An arginine projected from a helix at the heart of this site, a long, positively charged side chain with small alanines close by. It belonged to the target, a phosphopantetheine-binding protein from Streptomyces, and the binder facing it was a 121-residue nanobody. All structures and binding effects here were predicted, not measured, and may be mistaken.

Target sequence: MTPVAAHLAQARDLLRGCLRPPSMSDLISDTDLLAYAGVDSLATIQLIARCEAVLDRPLTPHEAGGLDSITAVAELLATSPAAGTGTSTEGTSERGRA

Starting nanobody: QVQLQESGGGLVQAGGSLRLSCAASRSLDSIVVMNWYRQPPGMQRELVATIVRSGTTAYADSVKGRFTISRDRARNTVYLQMNSLKPEDTGVYYCNAELVNRPTGSVYEYWGQGTQVTVSS

Structure prediction before any mutation:
Amino acid sequence: MTPVAAHLAQARDLLRGCLRPPSMSDLISDTDLLAYAGVDSLATIQLIARCEAVLDRPLTPHEAGGLDSITAVAELLATSPAAGTGTSTEGTSERGRA
Amino acid sequence: QVQLQESGGGLVQAGGSLRLSCAASRSLDSIVVMNWYRQPPGMQRELVATIVRSGTTAYADSVKGRFTISRDRARNTVYLQMNSLKPEDTGVYYCNAELVNRPTGSVYEYWGQGTQVTVSS
Repeated sequence: MTPVAAHLAQARDLLRGCLRPPSMSDLISDTDLLAYAGVDSLATIQLIARCEAVLDRPLTPHEAGGLDSITAVAELLATSPAAGTGTSTEGTSERGRA
Repeated sequence: QVQLQESGGGLVQAGGSLRLSCAASRSLDSIVVMNWYRQPPGMQRELVATIVRSGTTAYADSVKGRFTISRDRARNTVYLQMNSLKPEDTGVYYCNAELVNRPTGSVYEYWGQGTQVTVSS
């Protein structure tokens, strides 16, 4: 199982309530564009906040702008924070800590 | 577990204003998303406004420019200021809070009891 595949169910959970109509959650494929599933700007802001809570960090503008499918959300959830984001990193000095 | 207590609903004439309050039983910092929904008579519940933990807000098109969601973090309270009210705004207004379980990504929703808003023409 790929790291992305391990996060697809998690991604669908984070999209709960974002889809229009609500029953669309049972119909969309992992690669379908969320805009076609009724995810508007209001739902996108909620989704970003949910992803930030799971990752315990803010998203970059690139990451936030790339959440266009369930697969894209799962890919984000599977990432490690990039070096320099202020999260734990390799090496002892990474958060200016250690 | 979050308890939510709405207040501020009532009867108001068209063109009038109301301010709804939603007091949360835990710090707003621990709540990822706070929402206001409304349920018009005989219709499905609909999302009206959202405020996320970072402070970003968003609104349904039907209320933009008339409604403002805000928060007082010291009082653990979220507000909905409703101006220029129309009969179409009549319904039960619900406060909703979302928490996210970090290990699983599960979204847990909590709802208030609802407060009635009636806008007479």

Numbering runs sequentially along each chain and follows no antibody scheme. In the starting model, that arginine, the target's Arg50, formed a salt bridge with Glu98 in the nanobody's third binding loop, CDR3. CDR1 and CDR2 lay along the target helix bearing Leu42, Ile45, Gln46 and Ala49. Each mutant was made from, and compared with, the best design so far, called the working design.

## Gly105 to Leu

Changing Gly105 to Leu in CDR3 seemed, in the prediction, to weaken binding greatly. Glycine had only grazed the target. Leucine packed against the target's Val54 and made a backbone hydrogen bond to its Gln10, but the nanobody shifted, and Val100 and Arg102 lost their packing on the target's Arg50 and Asp56, respectively. The bulk may have displaced the loop.

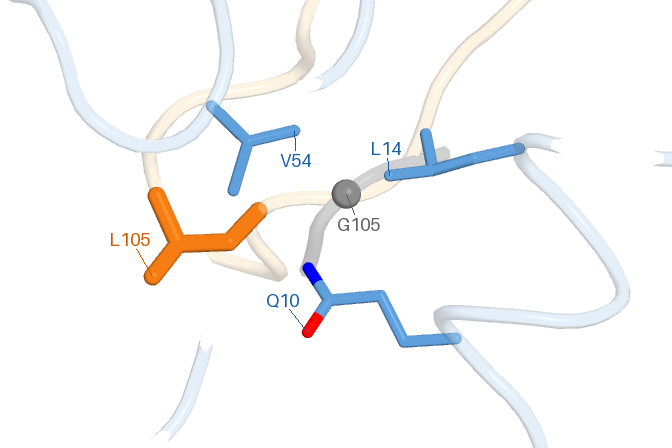
Gly105 to Leu near the target's Gln10, Leu14 and Val54, with the old side chain gray, the new one orange and target residues blue. Here and below, any dashes link polar atoms that lie close in one sampled model; some don't hold up in repeat predictions, and the text doesn't count them.

## Tyr108 to Gly

Against the working design, Tyr108 to Gly was predicted to lose on binding. Neither residue at this CDR3 position touched the target steadily, so contacts did not explain the loss. Exchanging a ring for flexible glycine may have left the loop less well supported.

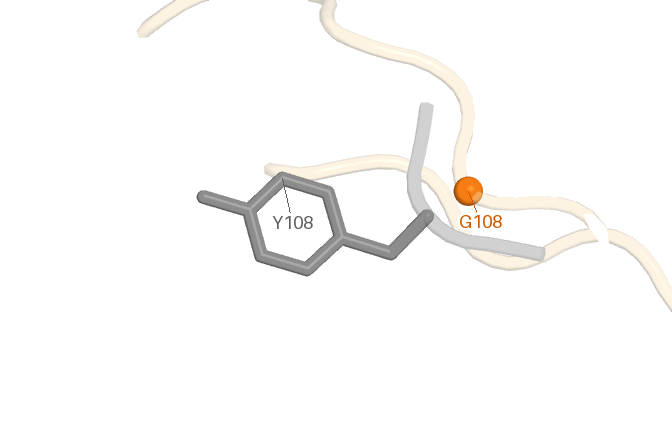
Tyr108 to Gly, with no target residue close enough to be drawn.

## Arg102 to Phe

The modeled complex suggested that Arg102 to Phe, also in CDR3, loosened binding. Arginine had packed on the target's Asp56 and formed a salt bridge with it. Phenylalanine lay against the target's Val54 instead, which apparently did not make up for leaving Asp56.

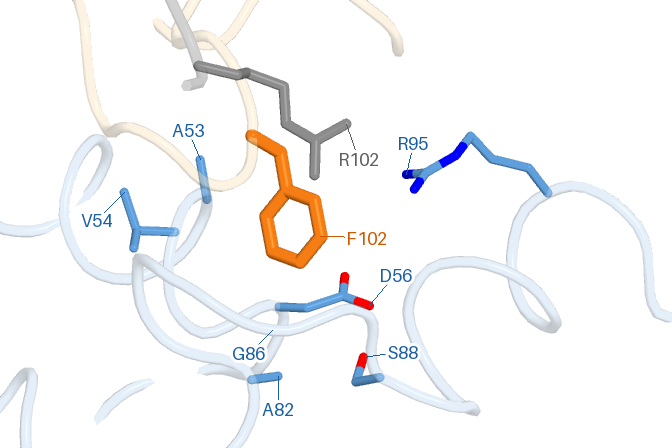
Arg102 to Phe, with target residues including Ala53, Val54 and Asp56.

## Glu98 to Asp

The Glu98 to Asp mutant was classed as affinity-reducing in the prediction. Aspartate kept the salt bridge to the target's Arg50, and the nanobody's Tyr37 and Glu109 even gained contacts with the target's Arg20. The contacts offered no clear cause, though the shorter acid may have met Arg50 with poorer geometry.

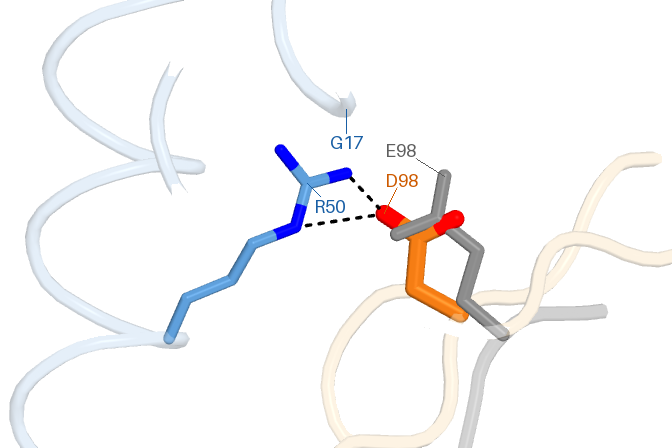
Glu98 to Asp beside the target's Gly17 and Arg50.

## Val33 to Ile

With Val33 changed to Ile in CDR1, the nanobody seemed to bind more strongly in the model. Valine had packed on the target's Gln46, and isoleucine reached Ala49 and Arg50 as well, although the nanobody's Thr50 stopped packing on Gln46. The added carbon probably filled space against the helix while preserving valine's branched shape. This mutant became the working design.

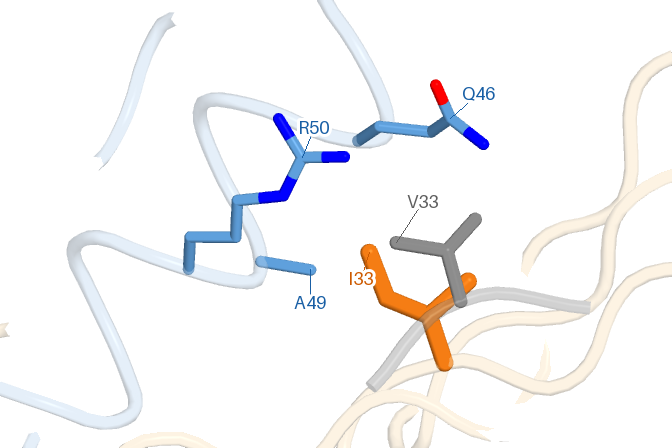
Val33 to Ile against the target's Gln46, Ala49 and Arg50.

## Thr56 to Met

Thr56 to Met, in CDR2, was a predicted win on binding. Both residues packed on the target's Ile45, but the pose shifted: the nanobody's Thr50 and Ala58 joined in on Ile45, and Ala58 also met the target's Ser41. Ile33 and Val100 came away from the target's Arg50. Flexible, nonpolar methionine plausibly suited the greasy isoleucine better than polar threonine had. The change was carried forward alongside Ile33.

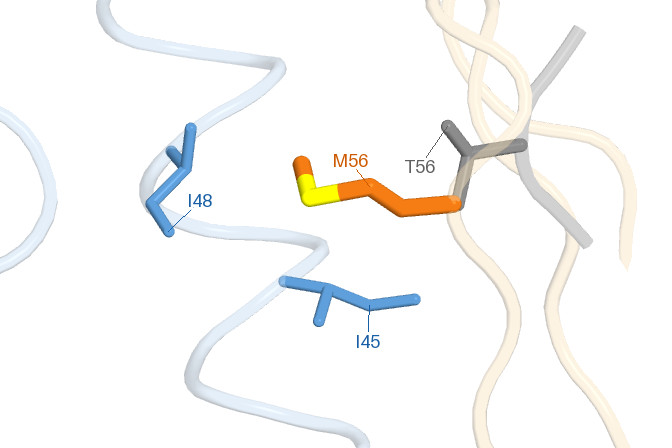
Thr56 to Met near the target's Ile45 and Ile48.

## Gly105 to Ala

Modeling indicated that Gly105 to Ala loosened the complex. Alanine packed on the target's Gln10, Leu14 and Val54, which glycine had merely brushed. However, the pose moved, costing Tyr37 its hydrogen bond to the target's Arg20 and undoing some CDR2 packing. As with leucine, the loop may have needed glycine's small size or backbone freedom.

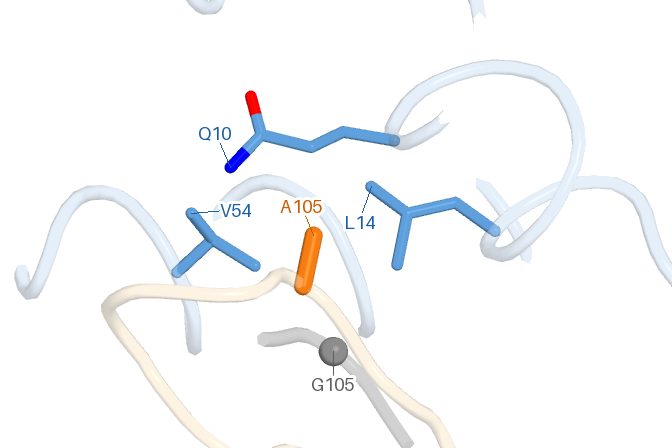
Gly105 to Ala facing the target's Gln10, Leu14 and Val54.

## Ser54 to Asn

Ser54 to Asn, in CDR2, was predicted to be strongly affinity-reducing. Both side chains made only glancing contact with the target's Glu52, so little changed locally. Yet the nanobody moved, and its Pro103 and Thr104 lost backbone hydrogen bonds to the target's Gln10. Asparagine may have altered the CDR2 turn, with effects reaching across the interface.

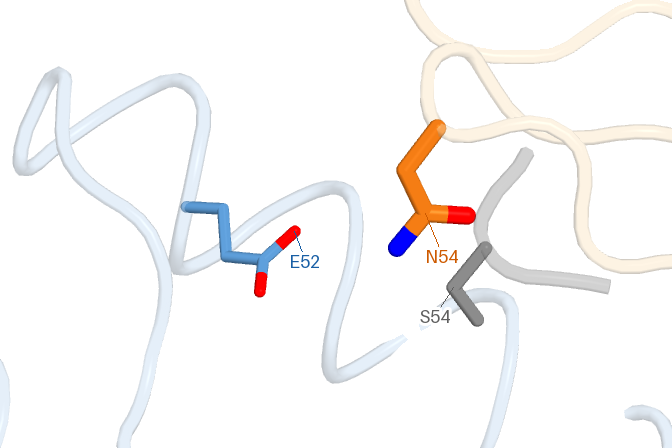
Ser54 to Asn near the target's Glu52.

## Asn35 to Glu

The Asn35 to Glu mutant appeared to bind far less strongly in the model. This CDR1 position still hydrogen-bonded to the target's Gln46, but the nanobody's Thr50 lost its own bond to that glutamine. A longer, charged side chain probably fitted poorly among these neutral partners, since burying a charge is costly.

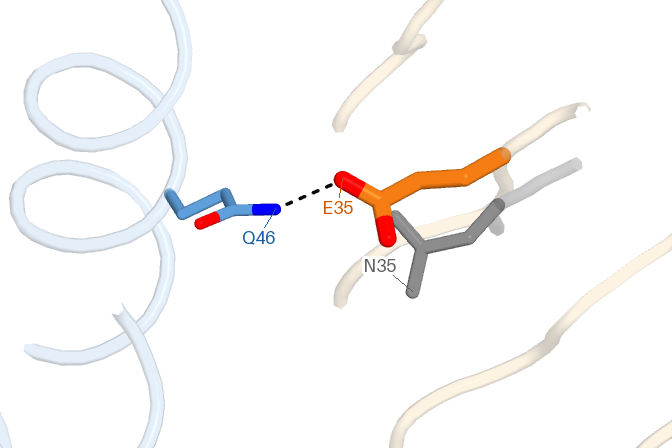
Asn35 to Glu beside the target's Gln46.

## Val32 to Leu

Against the working design, Val32 to Leu in CDR1 was a predicted tie. Leucine kept valine's packing on the target's Ala49 and Ala53 and added Arg50. Glu98 gained a salt bridge to the target's Arg20, while Thr104 lost its backbone bond to the target's Gln10. Gains and losses may have canceled, and valine stayed.

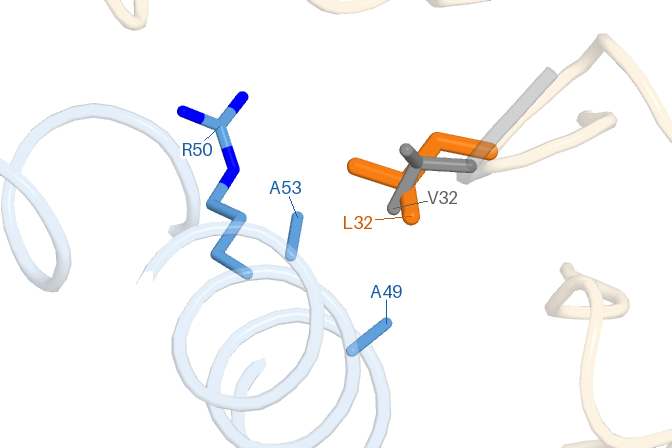
Val32 to Leu against the target's Ala49, Arg50 and Ala53.

## Val52 to Leu

The computed complex suggested that Val52 to Leu, in CDR2, loosened binding sharply. Leucine touched the same target residues, Ile45 and Ala49, but the pose shifted and the nanobody's Thr50 lost both its packing on Ile45 and its hydrogen bond to the target's Gln46. In an already snug spot, the longer side chain probably pushed its neighbors off the helix.

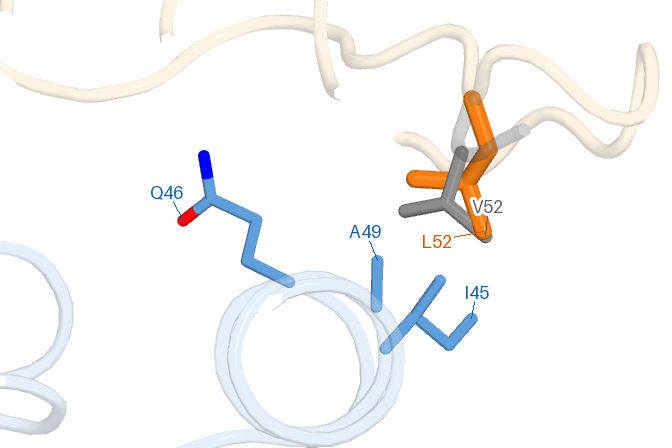
Val52 to Leu against the target's Ile45, Gln46 and Ala49.

## Glu98 to Gly

Glu98 to Gly came out as strongly affinity-reducing in the prediction. The salt bridge to the target's Arg50 vanished, and glycine made no lasting contact. The pose also shifted, with CDR3 losing contacts to the target's Val54 and Gln10. Together with the aspartate mutant, this suggested that both glutamate's charge and its reach mattered.

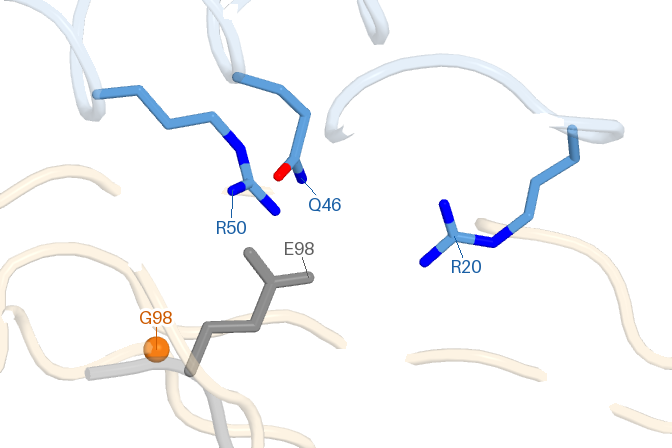
Glu98 to Gly near the target's Arg20, Gln46 and Arg50.

## Arg102 to Tyr

The Arg102 to Tyr mutant seemed to bind about as strongly as the working design in the model. By now, arginine packed on the target's Val54 and Asp56 and hydrogen-bonded to the Val54 backbone, without a salt bridge. Tyrosine gave up that bond but packed on the target's Val54, Leu55 and Asp56. Unlike phenylalanine in the earlier design, it kept touching Asp56, which may explain the tie. Arginine was retained.

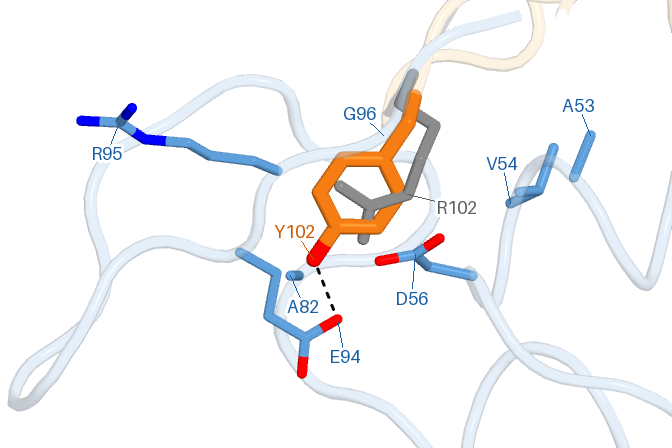
Arg102 to Tyr, with target residues including Ala53, Val54 and Asp56.

## Val107 to Trp

Val107 to Trp, in CDR3, was expected to beat the working design on binding. Valine had packed on the target's Arg50, whereas tryptophan spanned both Arg50 and Leu14. The pose adjusted, giving Glu98 a salt bridge to the target's Arg20 at the cost of some contacts from Val100, Arg102 and Pro103. A broad aromatic ring can cover a leucine while lying along an arginine, which probably outweighed those losses. Trp107 joined the working design.

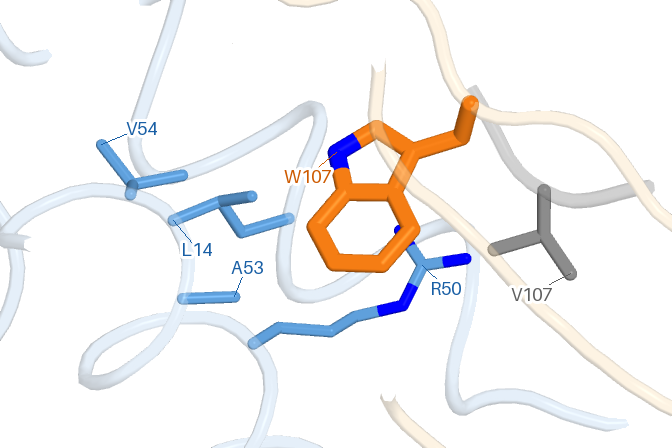
Val107 to Trp among the target's Leu14, Arg50, Ala53 and Val54.

## Ser106 to Asp

The modeled complex suggested that Ser106 to Asp left binding essentially unchanged. Neither residue at this CDR3 position held a steady contact with the target, so the new charge presumably faced solvent. The change was not kept.

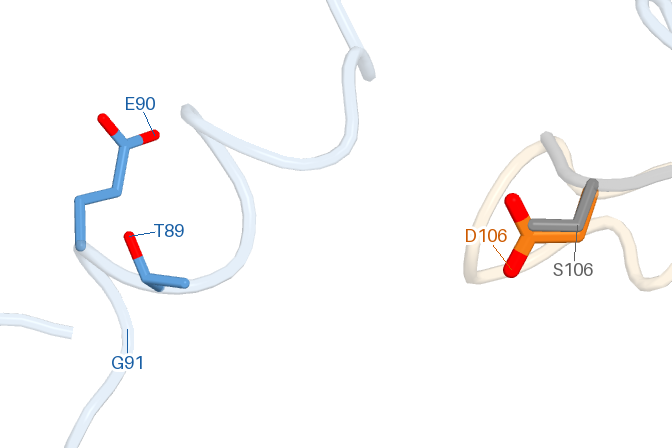
Ser106 to Asp near the target's Thr89, Glu90 and Gly91.

## Arg102 to Leu

Arg102 to Leu was classed as affinity-neutral in the prediction. Leucine kept arginine's packing on the target's Asp56 and added Val54, while the nanobody's Val100 regained the target's Ala53. As with tyrosine, contact with Asp56 seemed sufficient without a positive charge. The working design kept arginine.

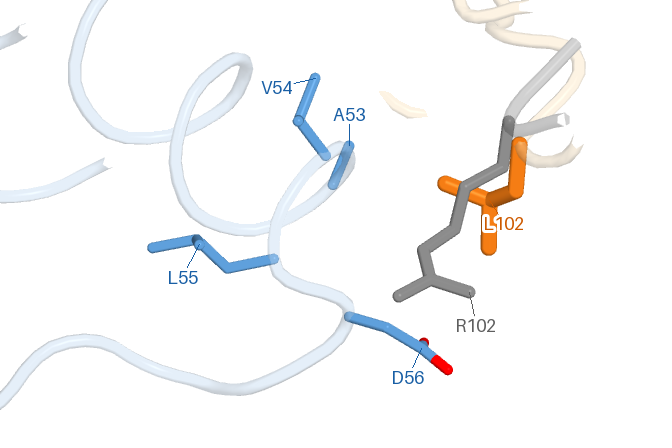
Arg102 to Leu beside the target's Ala53, Val54, Leu55 and Asp56.

## Glu109 to Tyr

With Glu109 changed to Tyr in CDR3, predicted binding seemed about the same. Glutamate had only skimmed the target's Arg95, while tyrosine hydrogen-bonded to its Arg50 in a shifted pose. That arginine already had Glu98 and Trp107 as partners, so another may have added little. The change was set aside.

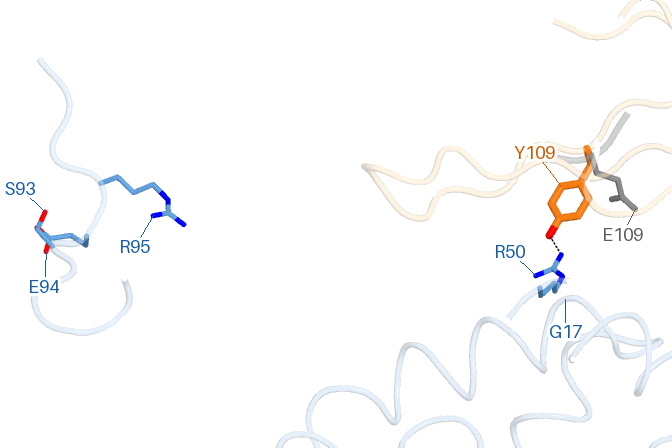
Glu109 to Tyr, with target residues including Gly17, Arg50 and Arg95.

## The resulting design

The best design overall combined Val33 to Ile, Thr56 to Met and Val107 to Trp. It was predicted to bind far better than the starting nanobody, with a confidently modeled interface.

Final nanobody: QVQLQESGGGLVQAGGSLRLSCAASRSLDSIVIMNWYRQPPGMQRELVATIVRSGMTAYADSVKGRFTISRDRARNTVYLQMNSLKPEDTGVYYCNAELVNRPTGSWYEYWGQGTQVTVSS

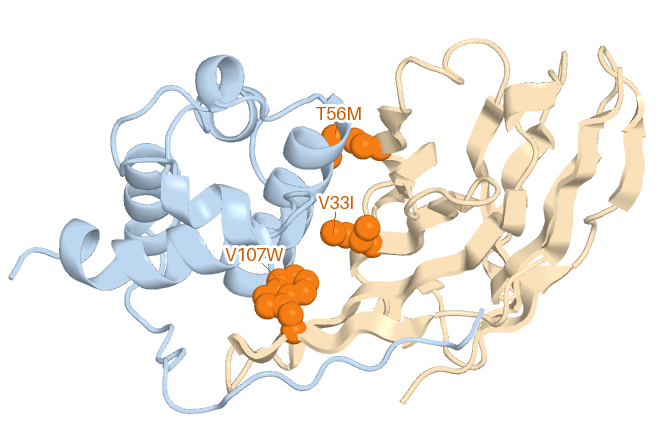
The whole final complex, with the target pale blue, the nanobody pale orange and the side chains that differ from the start as orange spheres.

## What this target wants from a binder

The predictions favored nonpolar packing along the target's helix from Leu42 to Ala53. The nanobody supplied it with Ile33 on Gln46 and Ala49, Met56 and Ala58 on Ile45, Leu47 on Leu42, a compact Val52 on Ile45 and Ala49, and valine or leucine at position 32 over the alanines. The target's Gln46 was best served by neutral hydrogen-bonding partners, Asn35 and Thr50.

Around the target's Arg50, the models favored a full-length acid at nanobody position 98, which also reached the target's Arg20, and a large aromatic at position 107 extending to the target's Leu14. Position 102 accepted arginine, tyrosine or leucine, all touching the target's Asp56, while the changes tried at positions 106 and 109 made little difference.

The predictions argued against adding a side chain at the nanobody's Gly105, enlarging Val52 or Ser54, putting glutamate at position 35 or phenylalanine at 102, shortening Glu98, or stripping Tyr108 of its ring. Extra bulk was favored where it improved packing on the target's helices, but a new local contact was not enough when the established interface gave way around it.